# Substitutions in a minibinder against an AAA+ ATPase domain-containing protein

The target is an AAA+ ATPase domain-containing protein from Pseudomonadota, and the sequence used may be a single domain of it. The site combines its N-terminal strand, the loops that follow and neighboring helices.

Target sequence: MEIPAFSQPEEHVPEKDQHFHFVESATRAILMGFAQNRRVYLYGPHGSGKSSHIEQVAARLNWPCIRINLDGHITRADLIGRDMVVIRDGKQVTEFVPGMLVWAMQRPIALILDEYDAGRPDVMFVIQRVLETQGKLTLLDQNQVITPHPCFRLLLRRTLLVRAMPQVSMSALRRLIKPSLTVGT

Starting design, 68 residues: PSPELEWISPLEFVLTLTGPISRQESDRNIVRALEIIGEKDDGYSFKMVIDESDPNRVTIRGYFVPKQ

Computed backbone of the complex, before any changes:
Amino acid sequence: MEIPAFSQPEEHVPEKDQHFHFVESATRAILMGFAQNRRVYLYGPHGSGKSSHIEQVAARLNWPCIRINLDGHITRADLIGRDMVVIRDGKQVTEFVPGMLVWAMQRPIALILDEYDAGRPDVMFVIQRVLETQGKLTLLDQNQVITPHPCFRLLLRRTLLVRAMPQVSMSALRRLIKPSLTVGT
Amino acid sequence: PSPELEWISPLEFVLTLTGPISRQESDRNIVRALEIIGEKDDGYSFKMVIDESDPNRVTIRGYFVPKQ
């Protein structure tokens, strides 16, 4: 197994905590996600530090990393983007401003979706499409398909599966029969 | 068994486990490699090659790469 690393300084590379203690099983799982472009699911109790673990691996690989905490306030437009109207030369011009998911997908960056089991159903559906084979995302209003950058990585943290999620969210999770890397408590 | 650490140069090391090796021992060897690179200053990035193809010899080769 070969784990690549960036040789140049990059914006958004997490700072190293030289005293960070790695959990053995979690560390292999995260490295597999970076090396093989596997979708990583970290399971555990809320507040277990799972996202910090991913960031400390990324810091050592010099891999840029962005973290988004999904909650009831994150919308589909926050992930995909929205048209914005600006005034140029006294005329209204519409331009598309990408959301965080579309922006990250086009870059050599690791996107960490924290608490994704707490997201809205329409948000979970967008994430599900990216988690499927090839990870392509269709922007119908822009008539284009976003293909992930070869070095784009997606890592998810999930705290509970039992009864905390709406029916749609549970259905989205069950549809993904993909290789996943798991950390117990 | 404890991994054997060998420095090939100031920028390259090898961790070797010899004998029948469990997954747990190999996972510990990986953590040891990350601990070693964590001690390097921020002027370097790190590449890693893990070879587990031989059930009786597992190696991790680490390379420090100067940042540009």
């Amino acid at each position: 197994m070969e784990i690549p690393a960036f040789s140049q300084p990059e914006e958004h590379v997490p700072e190293k905590d030289q005293h960070f203690h790695f959990v053995e099983s979690a560390t292999r799982a995260i490295l597999m996600g970076f090396a093989q472009n596997r979708r990583v699911y970290l399971y555990g109790p809320h507040g277990s530090g799972k996202s910090s673990h991913i960031e400390q691996v990324a810091a050592r690989l010099n891999w840029p990393c962005i973290r988004i905490n999904l909650d009831g306030h994150i919308t589909r437009a926050d992930l995909i983007g929205r048209d914005m109207v600006v005034i140029r030369d006294g005329k209204q011009v519409t331009e598309f401003v990408p959301g965080m998911l579309v922006w990250a997908m086009q870059r050599p960056i690791a996107l960490i979706l924290d608490e994704y089991d707490a997201g809205r159903p329409d948000v979970m559906f967008v994430i599900q499409r990216v988690l499927e084979t090839q990870g392509k995302l269709t922007l119908l209003d822009q008539n284009q398909v976003i293909t992930p950058h070869p070095c784009f990585r997606l890592l998810l943290r999930r705290t509970l599966l039992v009864r905390a999620m709406p029916q749609v969210s549970m259905s989205a999770l069950r549809r993904l029969i993909k290789p996943s890397l798991t950390v117990g408590t | 068994p404890s991994p054997e650490l060998e420095w090939i140069s100031p920028l390259e090391f090898v961790l070797t486990l010899t004998g029948p090796i469990s997954r747990q021992e190999s996972d510990r060897n990986i953590v040891r490699a990350l601990e070693i690179i964590g001690e390097k200053d921020d002027g370097y990035s790190f590449k890693m090659v893990i070879d587990e193809s031989d059930p009786n010899r597992v190696t991790i080769r680490g390379y420090f790469v100067p940042k540009q």

All structures and binding effects here are computed, and none is measured. Each candidate is made from and compared with the template, the best design up to that point. Substitutions always refer to the binder.

## 1. p.Gly62Val

With p.Gly62Val, in strand 4, the modelled interaction is essentially unchanged. Neither glycine nor valine keeps a lasting contact with the target, so the added bulk probably has little to act on. The template keeps Gly62.

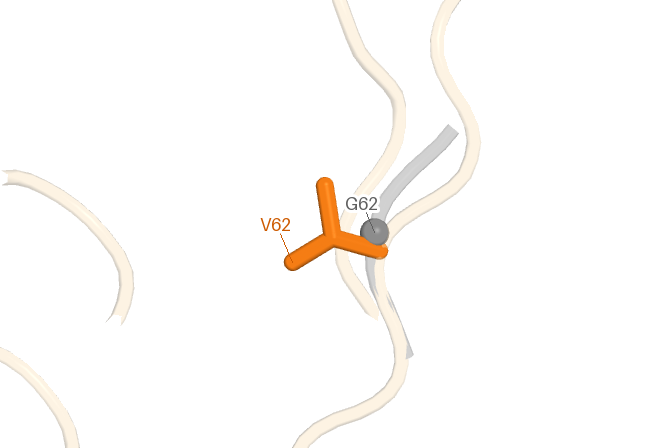
Close-up of p.Gly62Val, with the old side chain gray and the new one orange; target residues, blue in these views, are too distant to be drawn here. The close-ups each come from a single predicted structure, whose polar contacts are dashed; a bond that most other predictions lack is treated as absent in the text.

## 2. p.Asp27Trp

The helix 1 substitution p.Asp27Trp gives a poorer predicted binder. Binder Asp27 lies against target Glu24 and Arg28, forming a salt bridge with the arginine. Tryptophan removes that charge and adds a large ring, plausibly a bad match for this polar patch. The candidate cannot be placed reliably, and Asp27 stays.

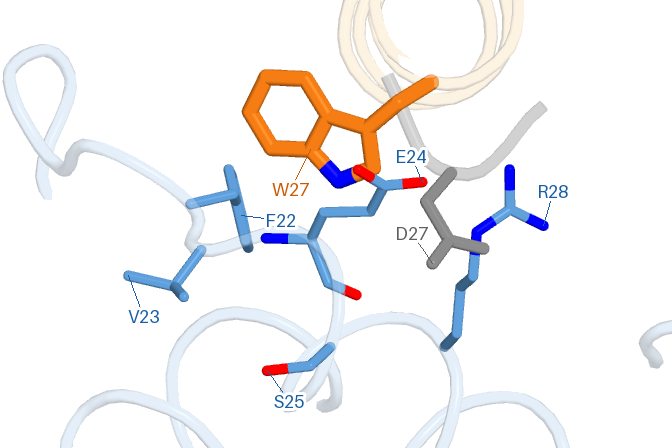
p.Asp27Trp with target Phe22, Val23, Glu24, Ser25 and Arg28.

## 3. p.Asp27Glu

The modelled interaction gets weaker with p.Asp27Glu. Glutamate preserves the negative charge that pairs with target Arg28, yet the binding pose becomes uncertain. Charge alone appears insufficient: the shorter aspartate may reach the arginine while staying clear of the carboxylate of target Glu24. The template is unchanged.

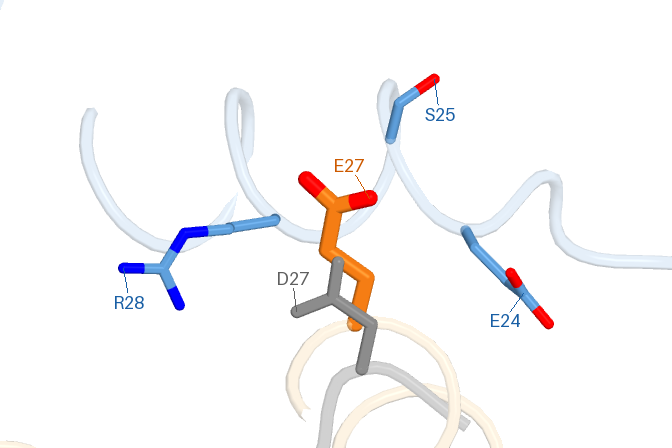
p.Asp27Glu with target Glu24, Ser25 and Arg28.

## 4. p.Val31Thr

In helix 1, p.Val31Thr is computed to be favorable. Valine contacts target Phe22, Glu24 and Thr27, whereas threonine, similar in shape but bearing a hydroxyl, retains only Phe22. Binder Leu34 gains a backbone hydrogen bond to target Arg60. The helix may settle differently, though the reduced packing does not itself explain the gain. Thr31 enters the template.

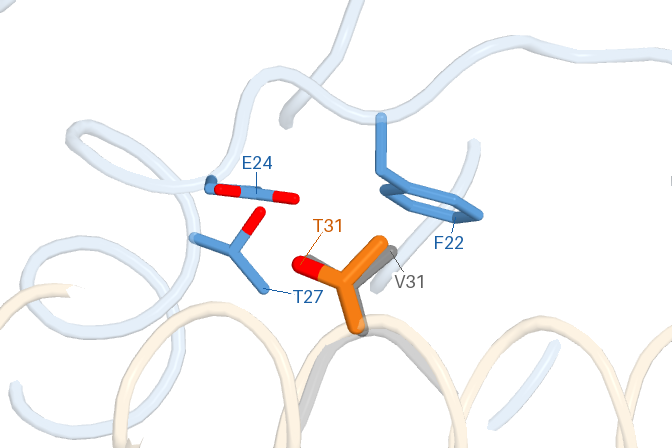
p.Val31Thr with target Phe22, Glu24 and Thr27.

## 5. p.Arg32Leu

A much poorer predicted binder results from p.Arg32Leu, also in helix 1. Binder Arg32 has no persistent target partner, yet the leucine candidate lacks a dependable pose. The contacts do not account for this, and Arg32 is retained.

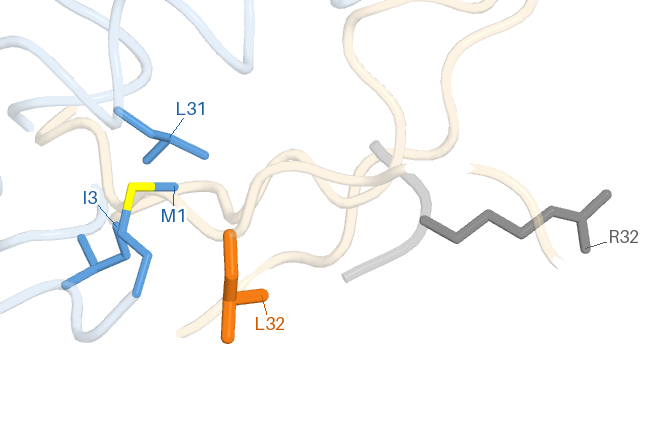
p.Arg32Leu laid onto the template's pose, with target Met1, Ile3 and Leu31.

## 6. p.Phe46Lys

In strand 3, p.Phe46Lys is computed to be about neutral. The position's backbone hydrogen bond moves from target Arg60 to Ala5, and the lysine sits near the like charge of target Lys16.

Binder Leu34 gains packing with target Val57 and Leu61, but binder Leu34 and Ile37 give up a hydrogen bond and packing, respectively, with target Arg60. The backbone bond to target Lys16 passes from binder Lys40 to Gly38. Gains and losses seem to cancel, and the template keeps Phe46.

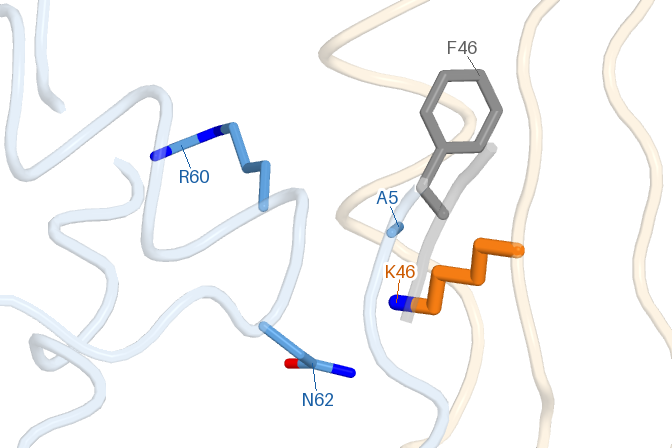
p.Phe46Lys with target Ala5, Arg60 and Asn62.

## 7. p.Ile30Leu

The modelled interaction becomes far weaker with p.Ile30Leu, in helix 1. Binder Ile30 only grazes target Thr27, Arg28 and Leu31. Leucine is equally hydrophobic and merely branches farther from the backbone, but in this Thr31 template it yields no reliable pose. Such light contacts leave the size of the loss unexplained. The candidate is set aside.

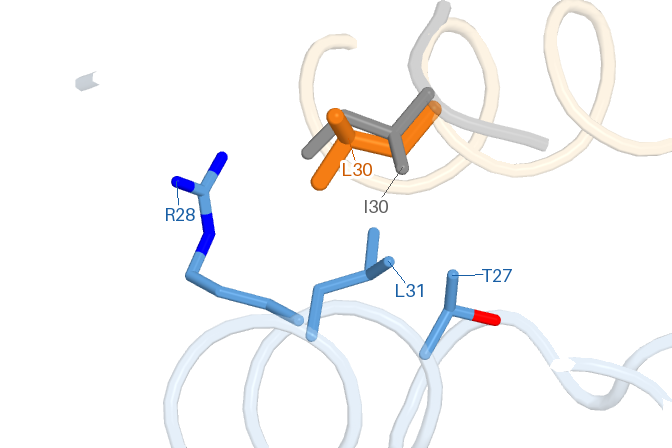
p.Ile30Leu with target Thr27, Arg28 and Leu31.

## 8. p.Glu52Ser

The loop substitution p.Glu52Ser is computed to be strongly unfavorable. Binder Glu52 forms a salt bridge with target Arg28, the same arginine that binder Asp27 engages. Serine is short and uncharged, and losing that pairing is a likely reason the pose becomes uncertain. Glu52 stays.

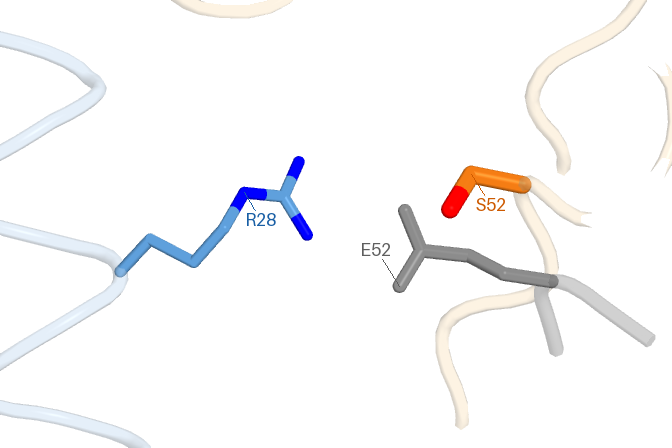
p.Glu52Ser with target Arg28.

## 9. p.Asp41Tyr

With p.Asp41Tyr, in a loop, the design is a much poorer predicted binder. Binder Asp41 only brushes target Lys16, and the tyrosine candidate has no trustworthy placement. Lost charge attraction or an altered loop shape could contribute, but so faint a contact settles little. The template keeps Asp41.

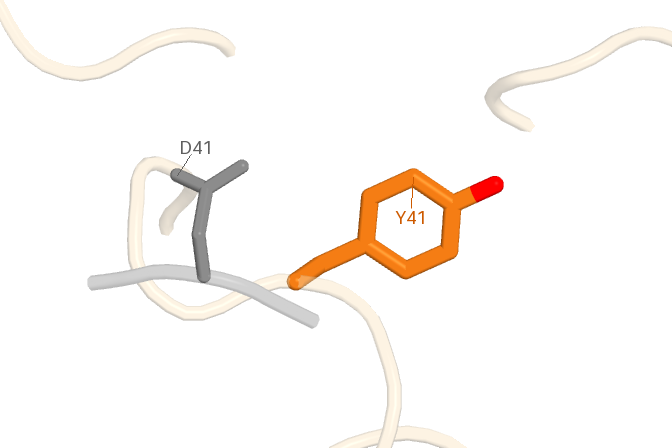
p.Asp41Tyr laid onto the template's pose, with no target residue near enough to be drawn.

## 10. p.Ile30Leu/p.Thr31Val

The modelled interaction gets stronger with p.Ile30Leu/p.Thr31Val. Binder Leu30 rests against target Arg28 and Leu31, which isoleucine only skimmed. Binder Val31 recovers target Glu24 and Thr27 alongside Phe22. Elsewhere, binder Val49 loses contact with target Glu2, and binder Gln68 loses its backbone bond to target Ser7.

Leu30 fared badly beside Thr31, and Val31 trailed Thr31 beside Ile30, so the benefit seems to depend on the pairing. The two may fit this partly nonpolar surface as a unit. Both are carried forward.

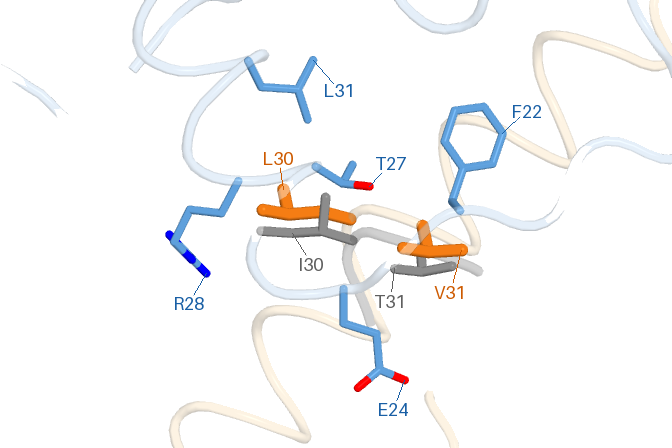
p.Ile30Leu/p.Thr31Val with target Phe22, Glu24, Thr27, Arg28 and Leu31.

## 11. p.Leu30Glu

Introducing p.Leu30Glu weakens the modelled interaction sharply. Binder Leu30 lies against target Arg28 and Leu31. Glutamate could in principle pair with the arginine, but it would also put a charge beside the target leucine and near the binder's own acids. No firm pose emerges, suggesting that nonpolar packing matters more here. Leu30 remains.

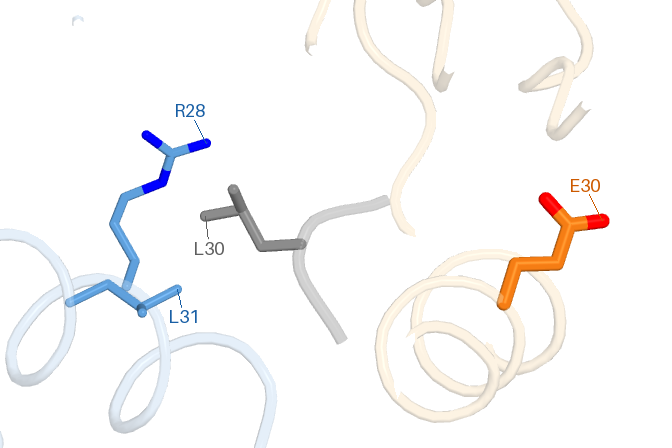
p.Leu30Glu laid onto the template's pose, with target Arg28 and Leu31.

## 12. p.Leu34Phe

In helix 1, p.Leu34Phe is computed to be highly unfavorable. Binder Leu34 fits against target Phe22 and Arg60. Phenylalanine is also hydrophobic, but its larger, rigid ring may crowd this space, and the candidate cannot be positioned with confidence. Leu34 is kept.

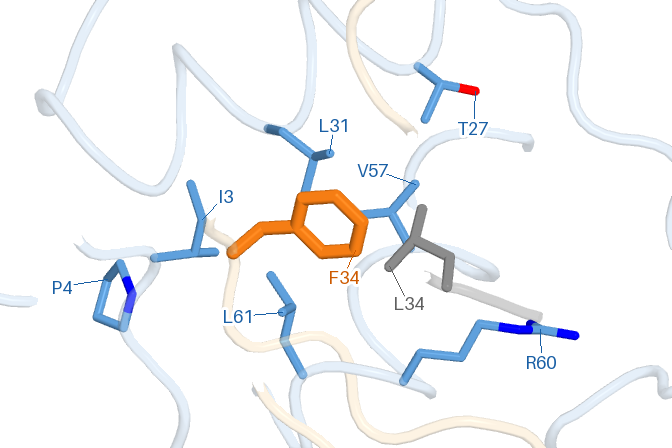
p.Leu34Phe laid onto the template's pose, with target Ile3, Pro4, Thr27, Leu31, Val57, Arg60 and Leu61.

## 13. p.Asp27Glu/p.Ser45Met

The combination p.Asp27Glu/p.Ser45Met makes a far poorer predicted binder, with an unresolved pose. It alters both the aspartate paired with target Arg28 and a strand 3 serine that hydrogen bonds to the backbone of target Phe6 and touches Ser7. Glu27 was already unfavorable alone in an earlier template, so the share due to methionine is unknown. Neither is adopted.

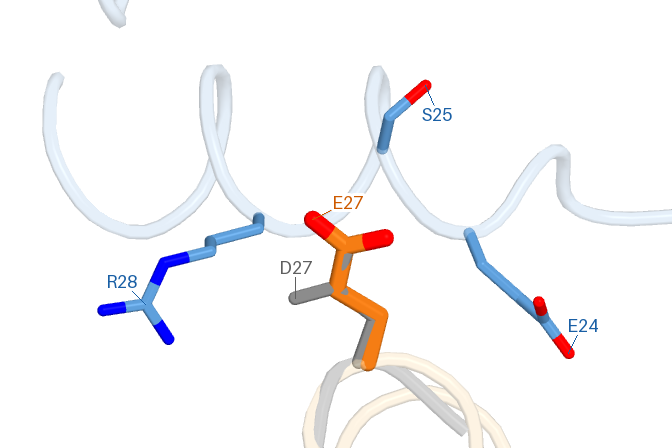
The p.Asp27Glu substitution with target Glu24, Ser25 and Arg28.

## 14. p.Ser45Pro

With p.Ser45Pro, the design is a better predicted binder. Serine's contacts with target Phe6 and Ser7 give way to proline packing against target Ala5, Leu61 and Asn62. Binder Tyr44 now meets target Ser7 and Gln8.

Binder Gly38 takes over the backbone bond to target Lys16 from binder Lys40. Binder Asp42 loses its salt bridge to that lysine, and binder Lys67 leaves target Pro9. The compact, rigid ring may seat the strand well enough to outweigh these losses. Pro45 joins the template.

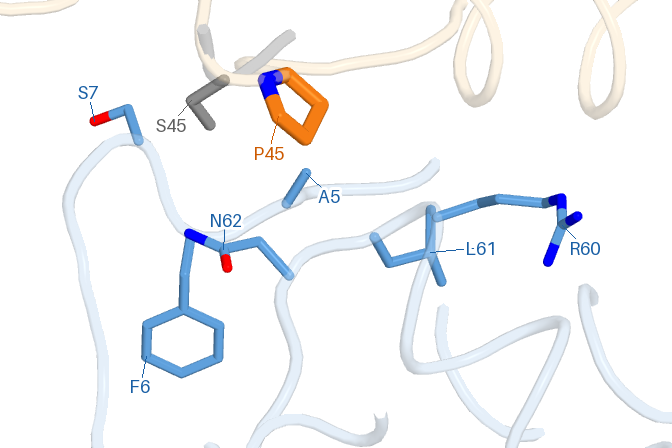
p.Ser45Pro with target Ala5, Phe6, Ser7, Arg60, Leu61 and Asn62.

## 15. p.Phe46Lys

On this template, p.Phe46Lys strengthens the modelled interaction. Both phenylalanine and lysine bond backbone to backbone with target Ala5, while binder Pro45 gains a backbone hydrogen bond to target Ser7. The lysine's closeness to target Lys16, seen in candidate 6, does not recur. Its benefit thus seems indirect and dependent on the surrounding sequence. Lys46 is carried forward.

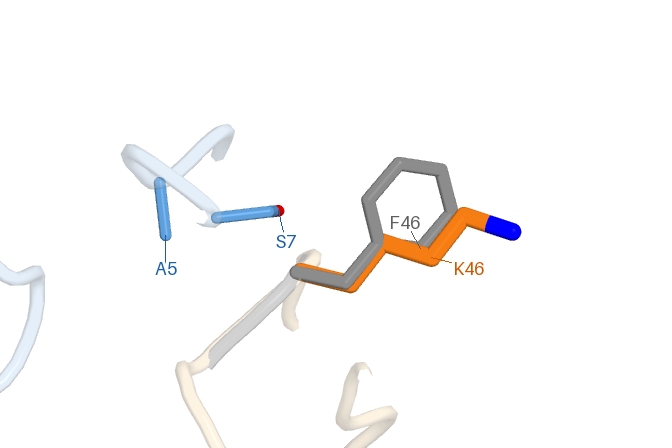
p.Phe46Lys with target Ala5 and Ser7.

## The final design

Candidate 15 is the best overall. It differs from the start by p.Ile30Leu/p.Ser45Pro/p.Phe46Lys and is a far better predicted binder, with a confidently modelled interface.

Final sequence: PSPELEWISPLEFVLTLTGPISRQESDRNLVRALEIIGEKDDGYPKKMVIDESDPNRVTIRGYFVPKQ

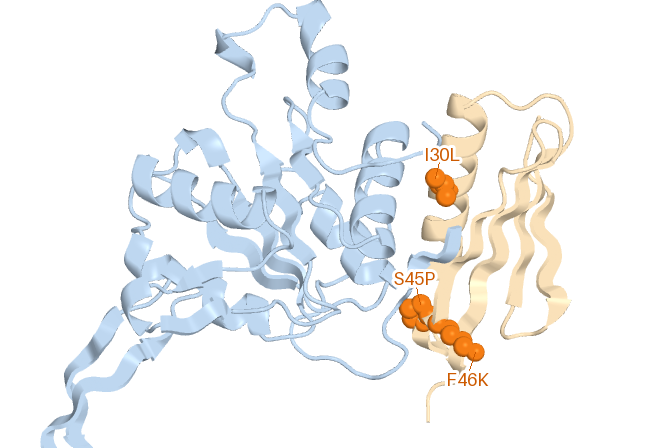
The whole final complex, with the target pale blue, the binder pale orange and the side chains that differ from the start as orange spheres.

## What this target wants from a binder

The predictions favor acids around target Arg28: a short aspartate at binder position 27 and a glutamate at 52. In the final model, binder Ser26 also hydrogen bonds to that arginine, and binder Arg28 pairs with target Glu24, although neither was varied.

Along helix 1, they favor medium-sized aliphatic side chains. Binder Leu30 and Val31 work together against target Phe22, Glu24, Thr27, Arg28 and Leu31, while binder Leu34 ends up against target Leu31 and Arg60.

In strand 3, they favor proline at 45, against target Ala5, Leu61 and Asn62, with lysine at 46 in that setting. The backbones of binder Lys46, Met48 and Ile50 pair with target Ala5, Ile3 and Met1, respectively.

The models argue against a longer or aromatic residue at binder position 27, glutamate at 30, Leu30 beside Thr31, phenylalanine at 34 and serine at 52. They also disfavor leucine at 32 and tyrosine at 41, so a position with little target contact is not necessarily free to change.